Design review: a helical minibinder against the Ribonuclease P protein component

The target is the protein component of Ribonuclease P from Brevibacterium, possibly one domain of it. This protein partners an RNA in the enzyme that trims precursor tRNAs.

Target sequence: MLPARNRIRRPEDFKRIFRSGRKAGSQTLVVHADLDTAHAPRVGFIVSKAVGNAVTRNLVKRRLRAISAELIDQLRGDYVIRAHPKAAHSDYAELKDSVQTALQRIHADQRL

The binder is a 64-residue minibinder.

Starting binder sequence: QEDEEEKELRKRLDVFYKTVVEDIMFENPNITEEEARRIYRRRYHNMSPEELLKLFNEMYDTFD

The site on the target is strongly basic, with some greasy patches. Target helices supply Pro11, Glu12, Phe14, Lys15, Phe18, Lys49, Arg57 and Lys61; strands supply Lys23, His32, Ile46 and Arg82; loops add Arg7, Arg9, Gln27, Val47, Ser48 and His84. The binder meets it with two segments. Its first helix runs from Glu8 to Phe26, with Val15 against Pro11, Phe14, Lys15 and Phe18. The end of its third helix and the tail after it, Asn57 to Asp64, lie along Lys49, Arg57 and Lys61.

Every structure and every outcome below is computed; nothing has been measured at the bench. Each design changes the baseline, meaning the best design so far, and replaces it only if predicted to bind better.

1. The first design carries Phe26Leu and Tyr60Phe. As long as both are included, the binder is predicted to fall far behind the baseline, which stays. In the baseline, binder Phe26, late in the first helix, lies against target Gln27 and His84, while Tyr60 in the tail covers Ile46 and Ser48. The model finds no dependable placement for the variant, so its new contacts are unknown. One possible reason is that leucine is smaller than phenylalanine and has no ring to cover the same surface.

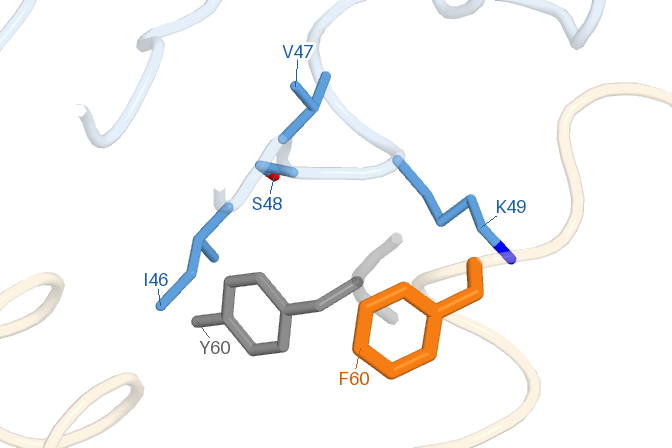
Close-up of Tyr60Phe, old side chain gray and new one orange, laid onto the earlier design's pose, with target residues Ile46, Val47, Ser48 and Lys49 in blue. Dashes in these pictures mark polar contacts in a single prediction; a bond that most other predictions lack is treated as absent in the text.

2. This design combines Asn57Glu and Asp61Trp. What the pair does to predicted binding is weaken it greatly, and the baseline stays. Binder Asn57, in the third helix, bonds to target Lys49 through its backbone. Asp61, in the tail, pairs its charge with Lys49, Arg57 and Lys61 and shares a backbone-to-backbone bond with Val47. The variant has no trustworthy pose. A likely factor is that tryptophan is neutral and cannot replace aspartate's charge among three basic residues.

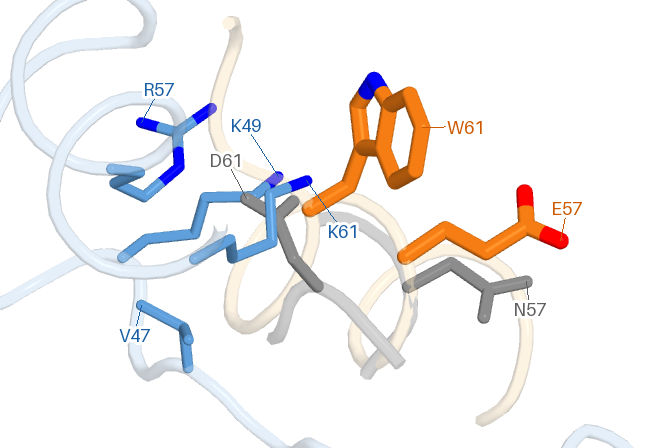
Close-up of Asn57Glu and Asp61Trp, laid onto the earlier design's pose, with target residues Val47, Lys49, Arg57 and Lys61.

3. The binder is altered by Asp14Gly and Asp61Thr. Its predicted grip on the target is thereby loosened, and the baseline stays. Asp14, mid-helix, pairs with target Lys15; Gly14 makes no lasting contact. Thr61 keeps the backbone bond to Val47, hydrogen-bonds to Arg57 and still touches Arg57 and Lys61, but its salt bridges are gone. Losing two negative charges over a basic surface probably matters, though the two changes cannot be separated.

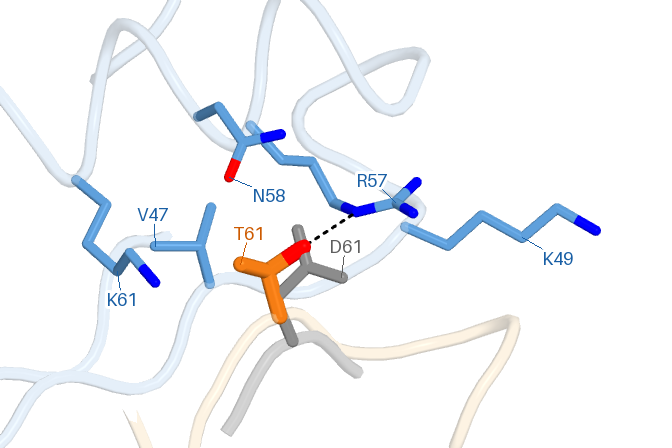
Close-up of Asp61Thr, with target residues Val47, Lys49, Arg57, Asn58 and Lys61.

4. Here the changes are Met59Asp and Asp64Val. As long as they are included, the binder is expected to underperform the baseline by a wide margin, so the baseline stays. Binder Met59, at the end of the third helix, shares a backbone-to-backbone bond with target Lys49. Asp64, the last residue, bonds to Arg7 through its backbone and pairs its side chain with Lys61. No reliable pose emerges for the variant. Valine cannot form that salt bridge, which may contribute.

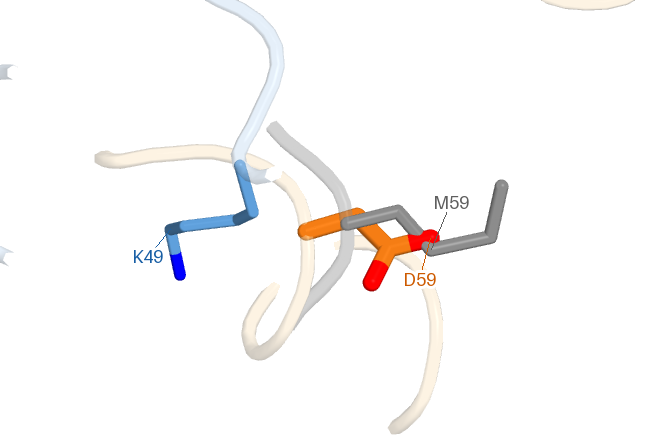
Close-up of Met59Asp, laid onto the earlier design's pose, with target residue Lys49.

5. This design joins Glu8Leu to Met59Glu. What they do to binding, by prediction, is weaken it, and the baseline stays. Glu8, early in the first helix, sits near target Glu12, a like charge. Leu8 removes that clash and rests on Pro11, and Glu59 keeps the backbone bond to Lys49. Elsewhere, the Asn57 bond and the Asp61 salt bridge to Lys49 disappear. Those losses may outweigh the gain at Pro11, but neither change can be singled out.

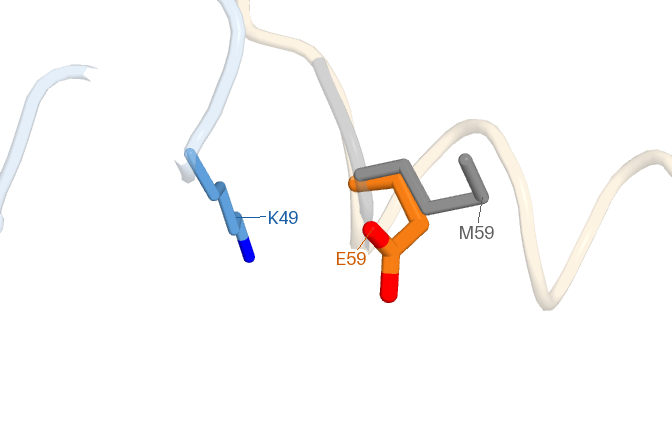
Close-up of Met59Glu, with target residue Lys49.

6. The binder is altered by Glu8Ala and Asp23Gln. Its modelled grip is thereby loosened, and the baseline stays. Ala8 has no lasting contact. Asp23, late in the first helix, forms a salt bridge with target Arg82; Gln23 instead touches Phe18, Ile46 and Arg82. The binder also settles in a different pose, so a residue-by-residue comparison is unsafe. Still, neutral glutamine cannot keep the charge pair with Arg82, a plausible cost.

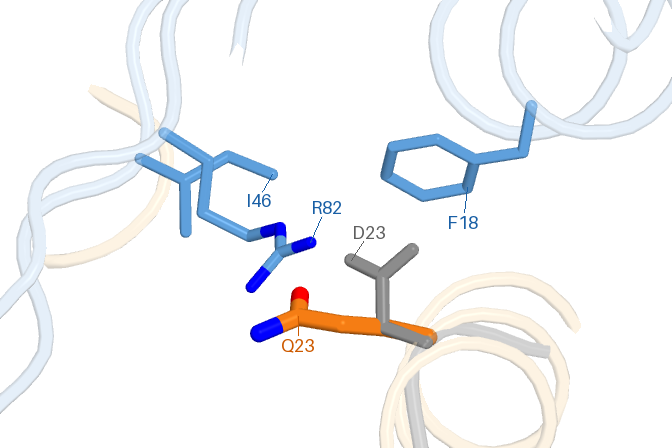
Close-up of Asp23Gln, with the old binder laid onto the new pose and target residues Phe18, Ile46 and Arg82.

7. Glu58Arg and Asp61Asn come together here. As long as they are included, the binder is predicted to bind far worse than the baseline, which stays. Glu58, in the third helix, only grazes target Lys49, whereas Asp61 holds the cluster of Lys49, Arg57 and Lys61. The variant's pose is too uncertain to read contacts from. Asparagine is close to aspartate in size but uncharged, so the missing charge is a reasonable suspect, with Arg58 adding another positive charge nearby.

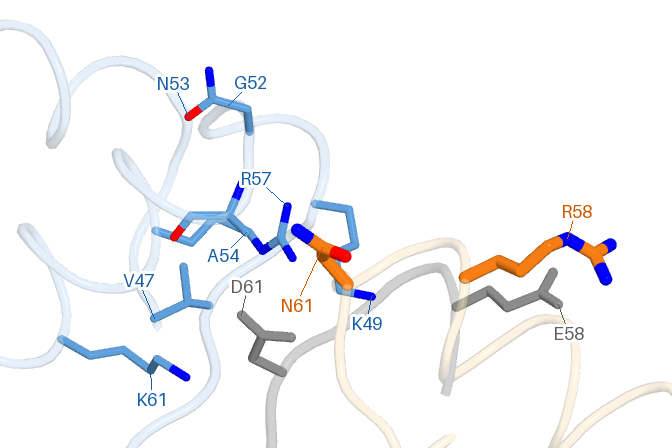
Close-up of Glu58Arg and Asp61Asn, laid onto the earlier design's pose, with target residues Val47, Lys49, Gly52, Asn53, Ala54, Arg57 and Lys61.

8. This design makes Thr19Ile and Glu22Leu, both in the first helix. What they do to predicted binding is strengthen it, and this design becomes the baseline. Thr19 had only slight contact with the target; Ile19 lies against Phe18 and Ile46. Glu22 gives up salt bridges with Lys23 and Arg82, and Leu22 covers Phe18 and Arg82 instead. Greasy side chains suit Phe18 and Ile46, which may repay the lost charge pairs.

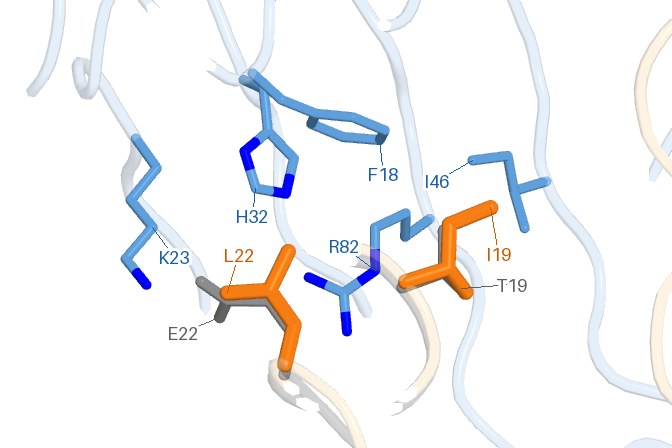
Close-up of Thr19Ile and Glu22Leu, with target residues Phe18, Lys23, His32, Ile46 and Arg82.

9. The binder is altered by Lys11Leu and Met59Glu. Its predicted grip is thereby tightened, and the baseline now carries both. Lys11, in the first helix, touched target Pro11 and paired with Glu12; Leu11 gives up the pairing and only skims Pro11, Glu12 and Lys15. Glu59 keeps the same backbone bond to Lys49 that Met59 had. These contacts do not explain the gain.

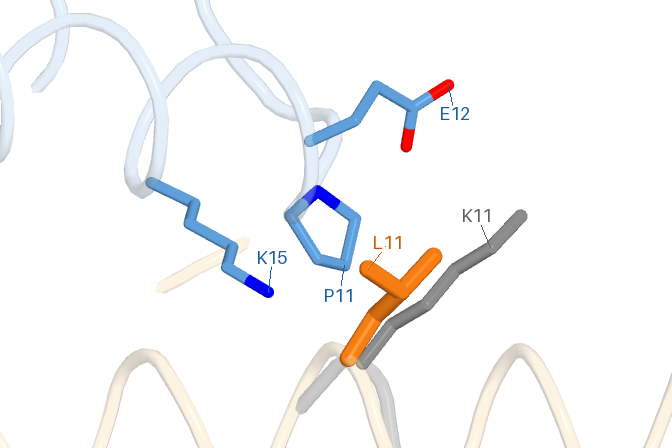
Close-up of Lys11Leu, with target residues Pro11, Glu12 and Lys15.

10. Lys18Arg and Asp61Glu are the changes. As long as they are included, the design is expected to trail the baseline by a large margin, and the baseline stays. Arg18 still covers target Phe18, as Lys18 did. Glu61 keeps its backbone bond to Val47 and its salt bridge with Lys61 but loses the one with Arg57. Glutamate has aspartate's charge on a longer side chain, so length may matter here as well as charge.

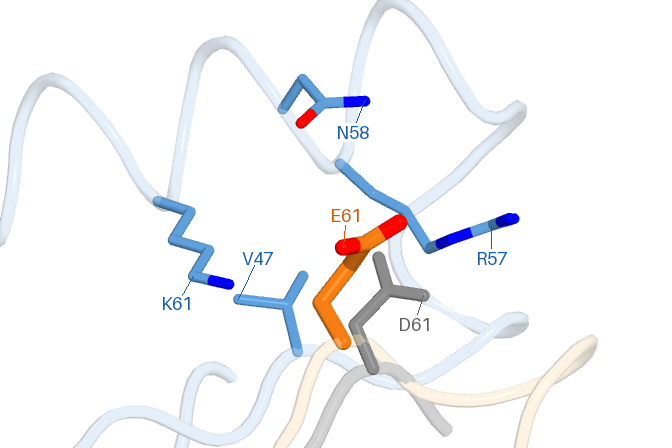
Close-up of Asp61Glu, with target residues Val47, Arg57, Asn58 and Lys61.

11. This design pairs Asp14Met with Glu58Arg. What they do to binding, by prediction, is leave it about as it was, and the baseline stays. Met14 still lies against target Lys15 but without the salt bridge, and Arg58, like Glu58, only brushes Lys49. Methionine's long, flexible side chain may make up for the lost charge pair by contact alone.

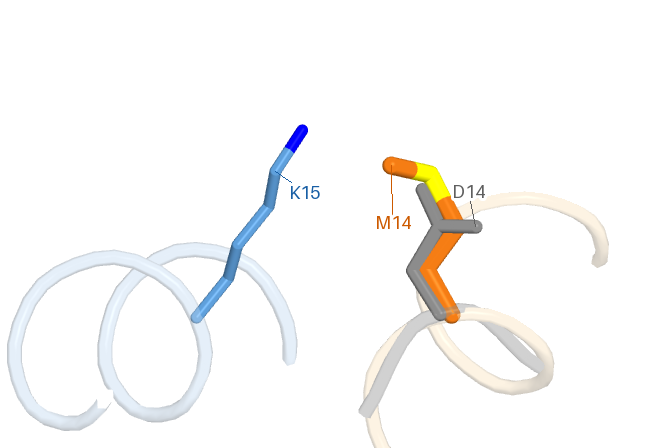
Close-up of Asp14Met, with target residue Lys15.

12. The binder is altered by Leu22Ala and Asp23Arg. Its grip is thereby predicted to loosen severely, and the baseline stays. Leu22 covers target Arg82, and Asp23 forms a salt bridge with the same residue. The variant has no dependable pose. Arg23 would set a positive charge near Arg82, and that repulsion is a likely contributor; the smaller Ala22 may add to it.

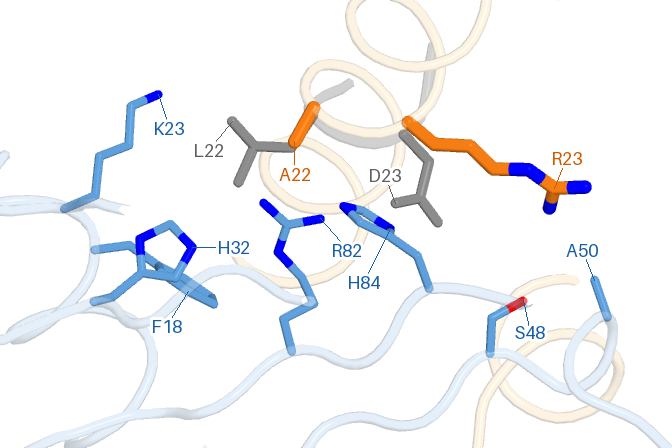
Close-up of Leu22Ala and Asp23Arg, with target residues Phe18, Lys23, His32, Ser48, Ala50, Arg82 and His84.

13. Glu8Pro and Phe63Leu are combined here. As long as they are included, the binder is predicted to do far worse than the baseline, which stays. Pro8 loses the contact Glu8 had with target Pro11. Leu63, in the tail, still covers Pro11 and Phe14 as Phe63 did, but the neighboring Asp64 loses its backbone bond to Arg7. Proline fits poorly within a helix, which may be part of the cost.

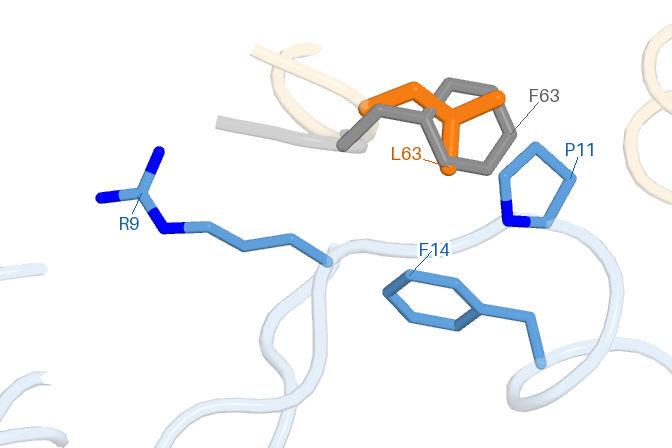
Close-up of Phe63Leu, with target residues Arg9, Pro11 and Phe14.

14. This design makes Leu22Tyr and Glu59Lys. What they do to predicted binding is leave it roughly unchanged, and the baseline stays. Tyr22 reaches target Phe18, Lys23, His32 and Arg82, where Leu22 touched only Arg82. Lys59 keeps the backbone bond to Lys49. The wider contact brings no predicted gain; a positive charge at 59, close to Lys49, could be offsetting it.

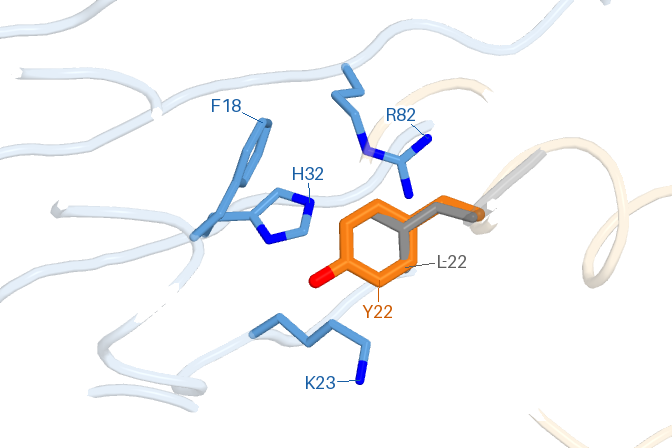
Close-up of Leu22Tyr, with target residues Phe18, Lys23, His32 and Arg82.

15. The binder is altered by Tyr60Lys and Asp64Glu. Its modelled grip is thereby loosened by a large amount, and the baseline stays. Tyr60 rests on target Ser48, while Asp64 bonds to Arg7 and Arg9 through its backbone and pairs with Lys61. No pose can be trusted for the variant. Lys60 adds positive charge to an already basic surface, a likely handicap.

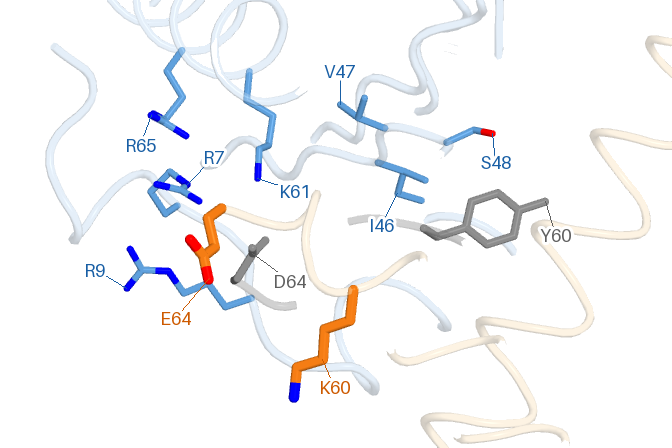
Close-up of Tyr60Lys and Asp64Glu, laid onto the earlier design's pose, with target residues Arg7, Arg9, Ile46, Val47, Ser48, Lys61 and Arg65.

16. Phe26Trp and Glu59Val make up this design. As long as they are included, the binder is expected to fall well short of the baseline, which stays. Trp26 hydrogen-bonds to target His84 and touches Pro85, but loses Gln27. Val59 keeps the backbone bond to Lys49. Tryptophan is bulkier than phenylalanine and may fit this spot less well, despite the added bond.

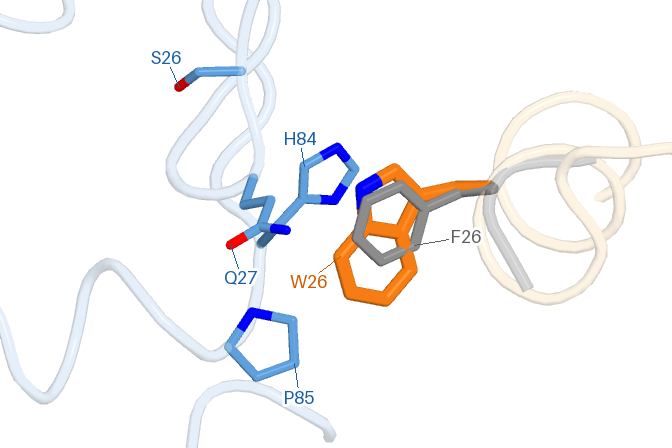
Close-up of Phe26Trp, with target residues Ser26, Gln27, His84 and Pro85.

17. This design carries Asp3Thr and Glu59Gln. What they do to binding, by prediction, is strengthen it, and it becomes the baseline. Residue 3, near the start of the binder, has no lasting contact with the target before or after. Gln59 keeps the backbone bond to Lys49 that Glu59 made. The contacts therefore leave the improvement unexplained.

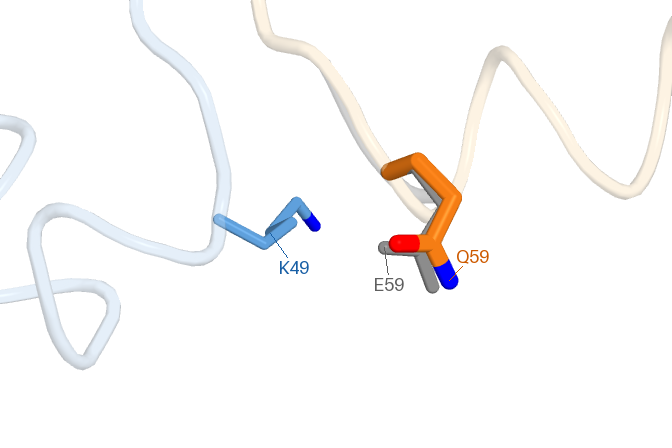
Close-up of Glu59Gln, with target residue Lys49.

18. The binder is altered by Arg12Tyr and Phe26Pro. Its predicted grip is thereby loosened, and the baseline stays. Tyr12, in the first helix, still covers target Pro11 as Arg12 did. Pro26 loses both Gln27 and His84. Proline has neither the aromatic ring nor the reach of phenylalanine, which probably explains at least part of the loss.

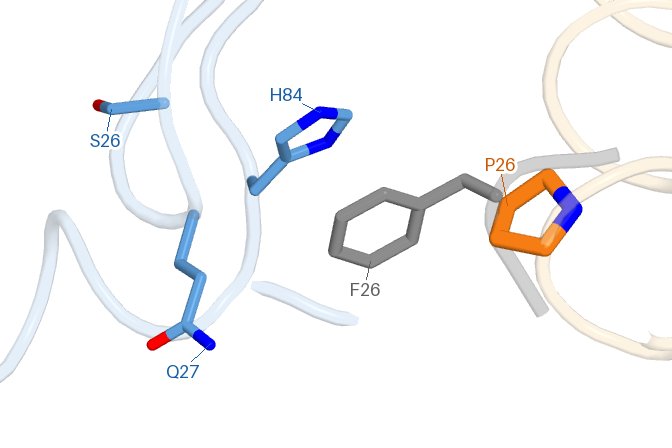
Close-up of Phe26Pro, with target residues Ser26, Gln27 and His84.

The overall best is the seventeenth design, predicted to bind far better than the start. It carries Asp3Thr, Lys11Leu, Thr19Ile, Glu22Leu and Met59Gln.

Final binder sequence: QETEEEKELRLRLDVFYKIVVLDIMFENPNITEEEARRIYRRRYHNMSPEELLKLFNEQYDTFD

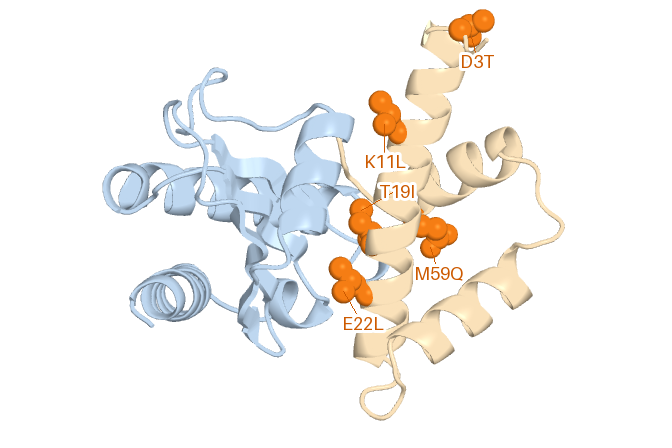
The whole final complex, target pale blue and binder pale orange, with the side chains that differ from the start as orange spheres.

What this target wants, as far as the predictions go, is a binder that is acidic at a few exact points and greasy between them. Every change was tested with a partner, so each lesson is a tendency. Binder position 61 faces Arg57 and Lys61, and the predictions favor aspartate there: tryptophan, threonine, asparagine and even glutamate all came with losses. Position 64 also appears to favor aspartate, near Lys61, and position 23 favors aspartate opposite Arg82.

Along the first helix, isoleucine at 19 and leucine at 22 suit the surface around Phe18, Ile46 and Arg82. Tyrosine at 22 looks tolerable, while alanine appeared only in a losing pair. Position 26 favors phenylalanine against Gln27 and His84; leucine, tryptophan and proline all came with losses. Tyrosine at 60 and phenylalanine at 63 are best kept, though neither was tested alone.

Some positions look more forgiving. Position 14 accepts methionine in place of aspartate, but glycine came with a loss. Position 59 bonds to Lys49 through its backbone, so its side chain seems freer, with glutamine in the best design. Leucine at 11 also belongs to that design, for reasons its contacts do not show. At position 8, glutamate sits near a like charge, yet leucine, alanine and proline all arrived with losses, so it is safer left alone.

The predictions advise against removing negative charge near Arg57, Lys61 and Arg82, adding positive charge there, or placing proline within the first helix.